Mutations in a nanobody designed against a GntR-family regulator

The target surface covered by the nanobody comprised a hydrophobic patch formed largely by helices, the neighbouring N-terminal segment, and a polar rim bearing acidic side chains. It belongs to a GntR-family transcriptional regulator from Mageeibacillus indolicus. All structures and binding outcomes described here were computed, and none was measured in an experiment.

Target sequence: MFAIDFRSREPIYMQIKQQIIKLILTGVLKEDEQLPTVRQVSLDLNVNPNTVQKAYQQLDEAGFIYSLTGKGSFIAPLKNKNEVIERKITQELSKGVSQALTYDYTPKKIHEKTDECIDDWKNRNA

Starting nanobody sequence: QVKLEESGGGSVQTGGSLRLTCAASGRTFILQNSGWFRQAPGKEREFVSGITWSRGNTGYADSVKGRFTISRDNAKNTVDLQMNSLKPEDTAIYYCAAGPAFFLGRTPSFYAYWGQGTQVTVSS

Here is the predicted structure of the unmutated complex.
């Protein structure tokens, strides 16, 4: 989901950060592309600029964006993009696998359910 | 996976009005922003107006502010641009754009999906 949920318990700055990371990892935002300014995003979302600034600062510290004084913020070259994607997918799958094992699913049944989920996704997105 | 189709273009006299409509089909649930860009002969494609899904916040280029109004209909998956008080300098091909970003990009690179364009001609 590429949406900011203003009713969510998750802080808005965290959602902004995560959504920008998703846009980078899926290729919507490309290396060296200039991000909108903090002010522009603040106006687009009707949120406090400090919230957007916090998200941008954390993205910069994590190496997803870089800043050029007087020029703005830009998408950083991401050397480890595949590693970032791998880690994220592993974390999400691990949550599902852990729950299945807690309910005594066998590895075979987990594989079968995973195949079903893949097929369901293909049917919805075909 | 998302298809955008513009309609409503045409020719009008200076001072006239036109309403452009952009209809989205396909996997429209991934769209978080929509906008209109235009390209006059010999010029670069430029931002005209945009709207976000989250709060419906709108943005306008300075050259059209007060004359153009963008609106959307989530049930119909359409985004409209009402253009009033048209001027010869508004003559251009108008393109609908949309994408998954939660903010309004004012450059074309921020939009993943584009329509084919519709001609607007404003005569003296």
């Amino acid at each position: 989901m590429f949406a900011i949920d203003f009713r969510s318990r998750e802080p808005i700055y965290m959602q902004i950060k995560q959504q920008i990371i998703k846009l980078i990892l899926t290729g919507v935002l490309k290396e060296d592309e200039q991000l909108p300014t903090v002010r522009q995003v603040s106006l687009d979302l009707n949120v406090n600029p400090n919230t957007v600034q916090k998200a941008y600062q954390q993205l910069d510290e994590a190496g997803f964006i870089y800043s050029l004084t007087g020029k703005g913020s830009f998408i950083a070259p991401l050397k480890n993009k595949n590693e970032v994607i791998e880690r994220k997918i592993t974390q999400e799958l691990s949550k599902g696998v852990s729950q299945a094992l807690t309910y005594d699913y066998t590895p075979k049944k987990i594989h079968e359910k995973t195949d079903e989920c893949i097929d369901d996704w293909k049917n919805r997105n075909a | 996976q998302v298809k955008l189709e513009e309609s409503g273009g045409g020719s009008v006299q200076t001072g006239g009005s036109l309403r452009l409509t952009c209809a989205a089909s396909g996997r429209t649930f991934i769209l978080q922003n929509s906008g209109w860009f235009r390209q006059a002969p010999g010029k670069e494609r430029e931002f005209v107006s945009g709207i976000t899904w989250s709060r419906g916040n709108t943005g306008y280029a300075d050259s059209v502010k007060g004359r153009f109004t963008i609106s959307r209909d989530n049930a119909k998956n359409t985004v409209d641009l009402q253009m009033n008080s048209l001027k010869p300098e508004d003559t251009a091909i108008y393109y609908c754009a949309a994408g998954p970003a939660f903010f309004l990009g004012r450059t074309p690179s921020f939009y993943a999906y584009w329509g084919q364009g519709t001609q607007v001609t404003v005569s003296s």

Residues are numbered sequentially along each chain, without an antibody numbering scheme. In the starting model, Phe102 of the binder's CDR3 lay against target Ile4, Ile16, Gln19, Ile20, Leu23 and Leu45, while binder Pro100 and Ala101 also covered Leu23. The rest of CDR3 reached target Leu29, Glu33, Pro36 and Asp44. CDR1 met both ends of the target chain, and CDR2 lay by target Phe6, Leu43 and Asp44. Each variant was made from, and compared with, the best design so far, termed the reference.

The R55G variant was annotated as probably a worse binder. In the reference, this CDR2 arginine rested against target Phe6, whereas the glycine variant could not be placed reliably on the target. Removing the side chain presumably gave up that packing and may also have loosened the loop. Arg55 was retained.

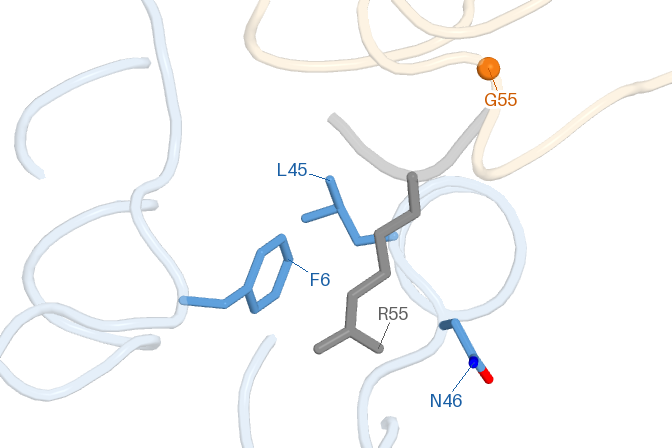
R55G laid onto the reference pose near target Phe6, Leu45 and Asn46, with the old side chain in gray, the new residue in orange and target residues in blue. In every panel, a dashed line is a polar contact in that particular model; only those that persist from model to model count as bonds in the text.

Following S54R, predicted binding to the target was reduced. Ser54, also in CDR2, had only grazed target Phe6 and Leu45, and no dependable binding mode emerged with arginine. A long, charged side chain may be hard to accommodate beside these nonpolar residues. The mutation was dropped.

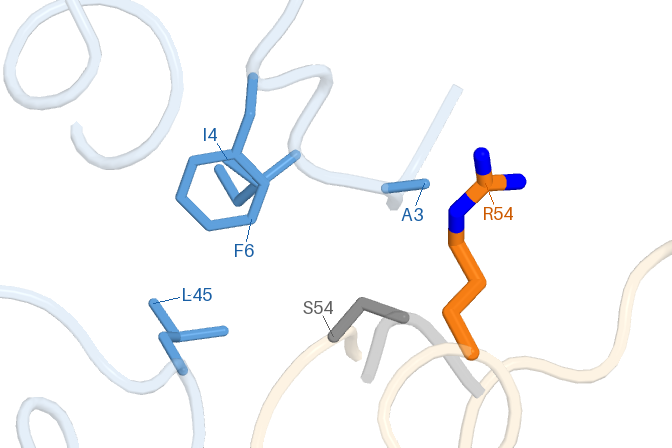
S54R with target Ala3, Ile4, Phe6 and Leu45.

The expected effect of L104I and F110Y on affinity was strongly beneficial. In CDR3, Ile104 kept the leucine's packing and backbone hydrogen bond with target Asp44. Tyr110 still lay against target Leu29 and Glu33, but traded the phenylalanine's contacts with Leu35 and Pro36 for a hydrogen bond to the Gln34 backbone. Elsewhere, binder Gln32 gained hydrogen bonds to the backbone of target Met1 and Ala3, and binder Arg106 settled against target Gln40, while binder Asn57 lost its bond to the Asp44 backbone. These shifts suggested a better overall fit that could not be assigned to either mutation alone. Both were carried forward.

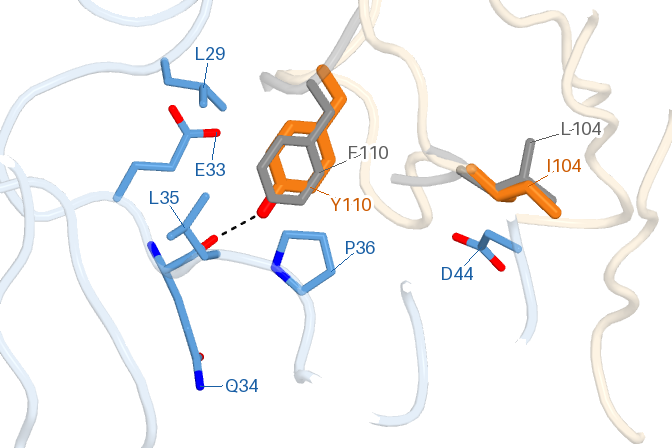
L104I and F110Y with target Leu29, Glu33, Gln34, Pro36 and Asp44.

Introduced into this new reference, T52V improved the computed affinity. Thr52 in CDR2 had touched target Asp44 and hydrogen-bonded to its backbone. Valine, similar in shape but with a methyl in place of the hydroxyl, kept only the packing. The contacts did not explain the gain, although the lost bond may not have repaid the cost of stripping water from the hydroxyl. Val52 joined the reference.

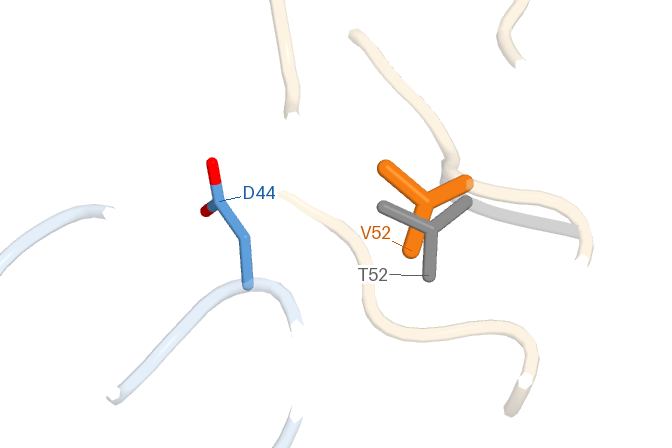
T52V with target Asp44.

Y110G seemed to hurt binding in the model. The reference tyrosine lay against target Leu29 and Pro36 and bonded to the Gln34 backbone, while glycine made no lasting contact. Packing was also lost between binder Arg27 and target Asn125, and between binder Phe103 and target Asp44. A ring at this position probably helped seat CDR3, and the glycine was not adopted.

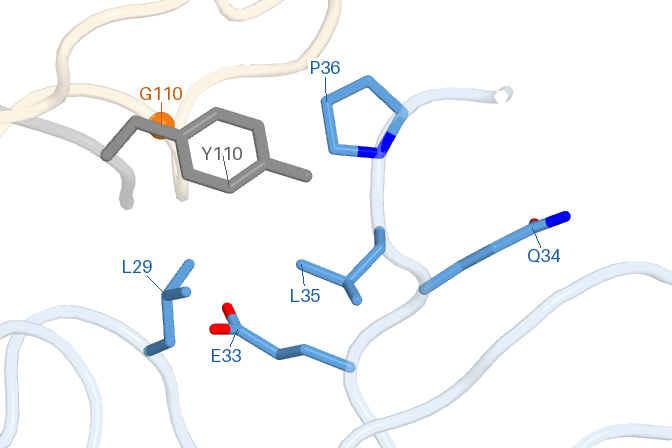
Y110G with target Leu29, Glu33, Gln34, Leu35 and Pro36.

F103Y combined with R106H was read as a probable large loss in affinity. In the reference CDR3, Phe103 contacted target Pro36 and Asp44, and Arg106 lay along target Gln40 while forming a salt bridge with Asp44. The variant's placement was too uncertain to define new contacts. Histidine, shorter and mostly uncharged, would be unlikely to keep the salt bridge, and tyrosine would add a polar group at a packing surface. This variant did not separate the two effects, and it was discarded.

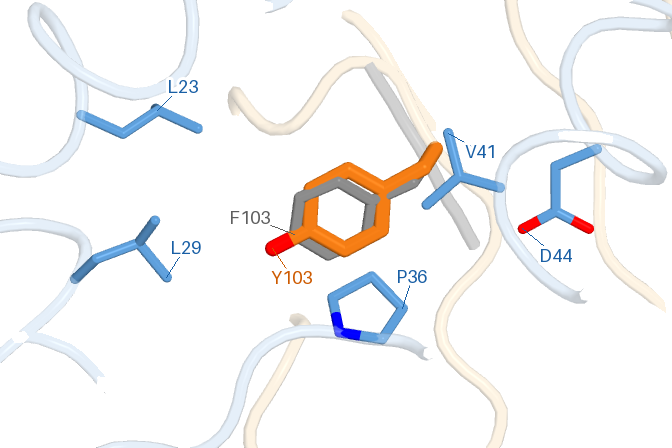
F103Y with target Leu23, Leu29, Pro36, Val41 and Asp44.

The variant carrying R55E and I104K was predicted to be a much worse binder. Binder Arg55 had covered target Phe6 and bonded to the Asn46 backbone, while binder Ile104 had engaged target Asp44 through packing and a backbone hydrogen bond. No convincing complex was obtained after mutation. Glutamate cannot donate hydrogen bonds as arginine does, and lysine lacks isoleucine's compact, branched surface, so either could have been responsible. The reference stood.

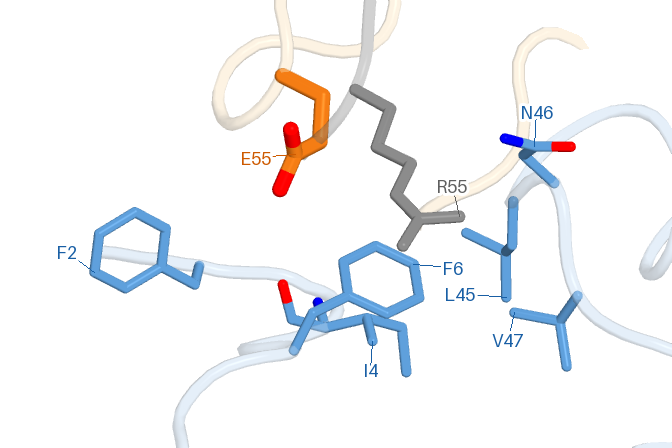
R55E with target Phe2, Ile4, Phe6, Leu45, Asn46 and Val47.

Following R106E and S109R, modelled binding was sharply reduced. Binder Glu106 lost the salt bridge to target Asp44 and scarcely reached Gln40. Binder Arg109 exchanged the serine's hydrogen bond to target Glu33 for packing against Gln34 and a bond to its backbone. Binder Gln32 switched from the target's N-terminal backbone to Gln19, binder Trp53 left target Phe2, and binder Asn57 regained its bond to the Asp44 backbone. Repulsion near Asp44 or added bulk at position 109 may have shifted the interface. Neither mutation was kept.

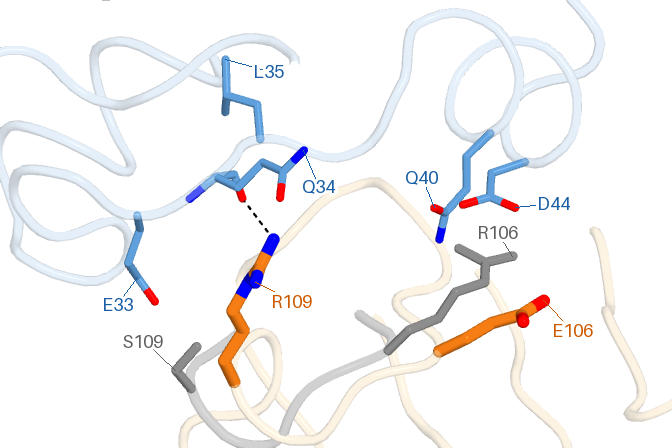
R106E and S109R with target Glu33, Gln34, Gln40 and Asp44.

No appreciable effect on affinity was expected from Q32E with Y110F. In CDR1, Glu32 preserved the packing against target Phe2 and Ala3 and the bond to the Ala3 backbone, but lost the bond to Met1. Binder Phe110 contacted target Leu29 and Glu33, giving up the tyrosine's Pro36 contact and Gln34 hydrogen bond. Both replacements conserved shape, so their effects may have been small or may have cancelled. The reference was left unchanged.

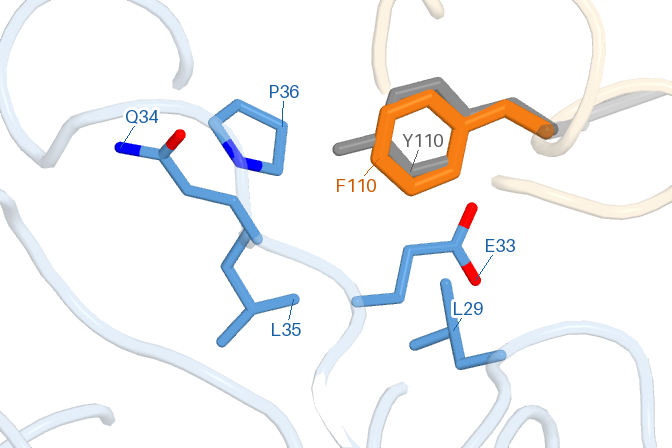
Y110F with target Leu29, Glu33, Gln34, Leu35 and Pro36.

Introduced together, S54Y and I104K severely compromised the predicted affinity. Binder Ser54 had sat just within reach of target Phe2, Ile4, Phe6 and Leu45, and binder Ile104 had held to target Asp44. The variant had no well-defined position on the target. Crowding by tyrosine would agree with the S54R result, but Lys104 had also appeared in an unfavorable pair, leaving the cause unresolved. Both were set aside.

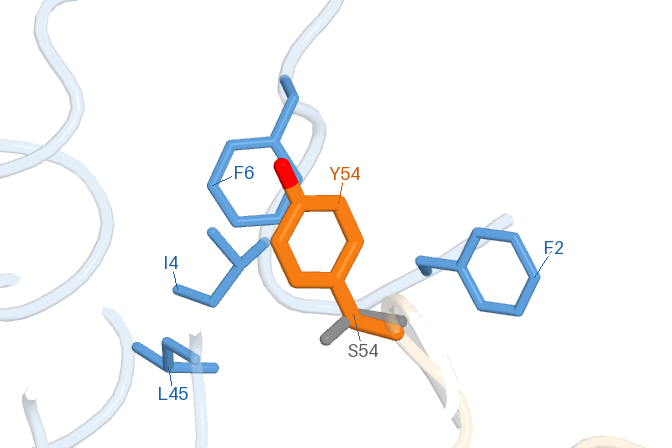
S54Y laid onto the reference pose, with target Phe2, Ile4, Phe6 and Leu45.

S54I with F102Y appeared to do considerable harm to computed binding. The variant yielded no trustworthy complex, so only the former contacts could be interpreted. A hydroxyl on binder Phe102 would enter the largely nonpolar site around target Ile4, Ile16, Ile20 and Leu45, where it might lack a hydrogen-bond partner. Isoleucine at binder position 54 could equally have crowded target Phe6 and its neighbours, despite being hydrophobic. Ser54 and Phe102 remained.

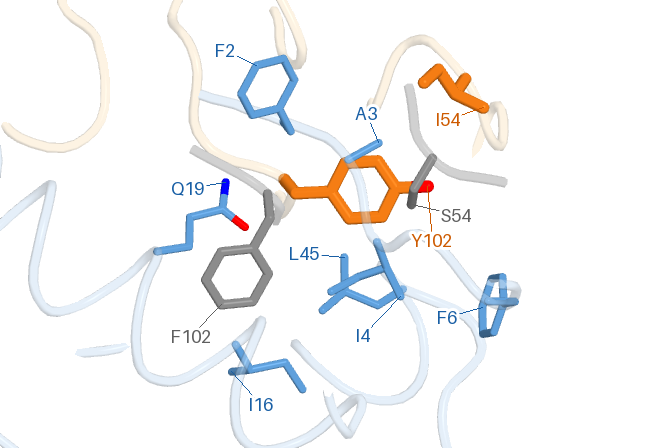
S54I and F102Y with target Phe2, Ile4, Phe6, Ile16, Gln19 and Leu45.

The prediction for T107R with Y110F pointed to a gain in affinity. Thr107 in CDR3 had made no persistent contact, whereas the longer arginine reached the backbone of target Gln34. Binder Phe110 again lay against target Leu29 and Glu33, without the tyrosine's bond to that backbone or its Pro36 contact. The Gln34 hydrogen bond thus passed from one binder position to another, which suggested that the mutations complemented each other, though neither was examined alone. This variant became the reference.

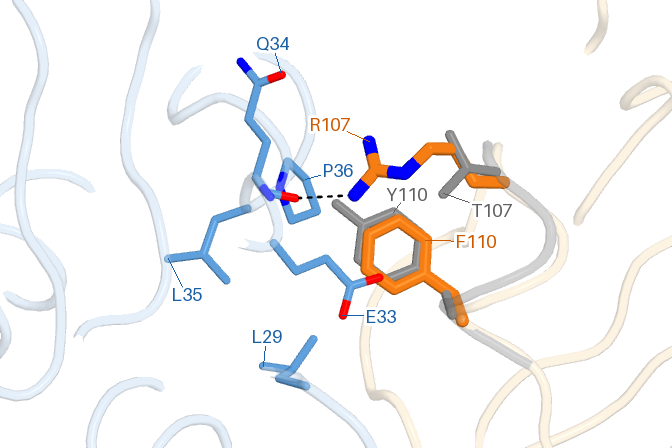
T107R and Y110F with target Leu29, Glu33, Gln34, Leu35 and Pro36.

The R55H and N57H variant was classed by the prediction as a far worse binder. In CDR2, His55 still touched target Phe6 but lacked the arginine's bond to the Asn46 backbone. His57 reproduced the asparagine's bond to the target Leu43 backbone and its packing against Asp44, although binder Val52 lost contact with Asp44. These modest differences only partly accounted for so large a decline. Neither histidine was carried forward.

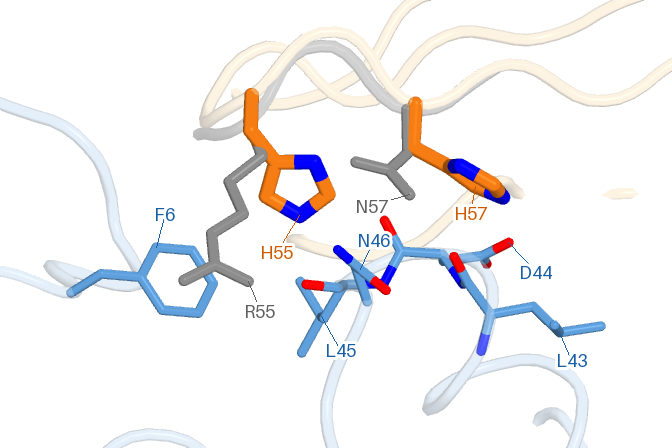
R55H and N57H with target Phe6, Leu43, Asp44, Leu45 and Asn46.

Following F103Y alone, predicted binding was greatly reduced. Binder Tyr103 kept the phenylalanine's contact with target Pro36 and added one with Asp44, while binder Phe110 lost its packing against target Glu33. The added hydroxyl was therefore enough to incur a penalty, perhaps because the site was too tight or too nonpolar for it. It may also have contributed to the earlier result with R106H. Phe103 was retained.

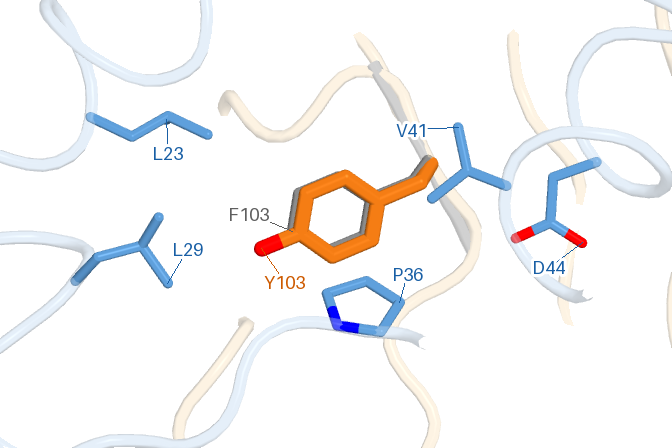
F103Y with target Leu23, Leu29, Pro36, Val41 and Asp44.

The expected effect of F103I on affinity was strongly detrimental. With the ring that had rested on target Pro36 replaced, the binder could no longer be positioned with any certainty. Taken with the tyrosine result, this implied that the site favored a side chain both flat and nonpolar. The mutation was rejected.

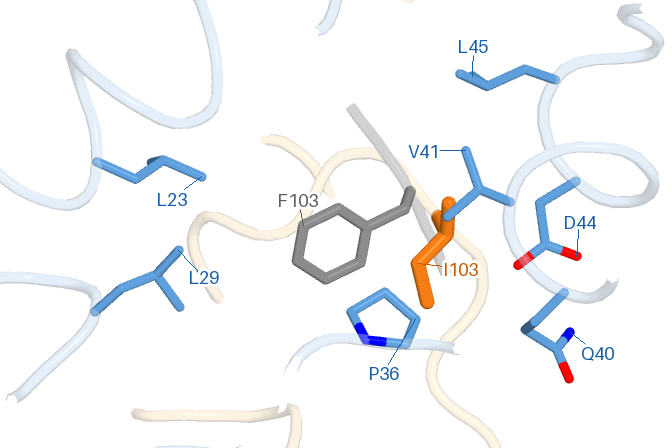
F103I with target Leu23, Leu29, Pro36, Gln40, Val41, Asp44 and Leu45.

The best design overall carried T52V, L104I and T107R, with position 110 returned to its original phenylalanine. It was predicted to bind far better than the starting nanobody, and its interface was modelled with confidence.

Final nanobody sequence: QVKLEESGGGSVQTGGSLRLTCAASGRTFILQNSGWFRQAPGKEREFVSGIVWSRGNTGYADSVKGRFTISRDNAKNTVDLQMNSLKPEDTAIYYCAAGPAFFIGRRPSFYAYWGQGTQVTVSS

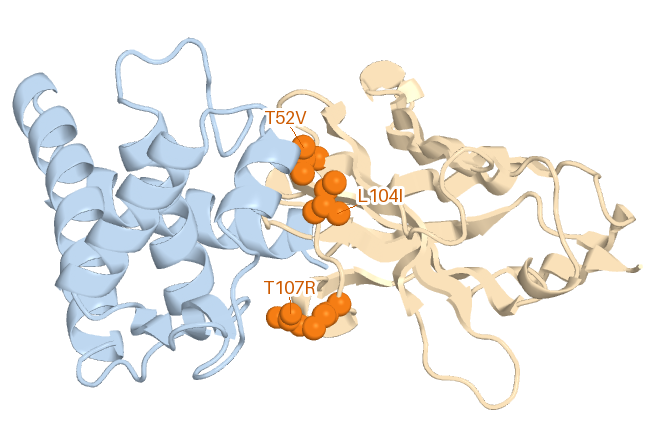
The final complex, with the target in pale blue, the binder in pale orange and the side chains changed by T52V, L104I and T107R as orange spheres.

Against this target, the predictions favored a nonpolar, aromatic CDR3 core: Phe102 in the patch around target Ile16, Ile20 and Leu23, Phe103 on target Pro36, and phenylalanine or tyrosine at position 110 on target Leu29. Around that core, they favored binder Val52 and Ile104 against target Asp44, with binder Arg106 supplying the opposite charge. The preferred model also placed hydrogen-bonding side chains along the target backbone, with binder Gln32 at Met1 and Ala3, Arg55 at Asn46, Asn57 at Leu43 and Arg107 at Gln34, while binder Ser109 paired with target Glu33. Single mutations argued against tyrosine or isoleucine at binder position 103, glycine at 55 or 110, and arginine at 54, where a small residue appeared preferable. Paired mutations argued, less specifically, against tyrosine at 102, lysine at 104, histidine at 57, arginine at 109, and replacing the arginines at 55 and 106.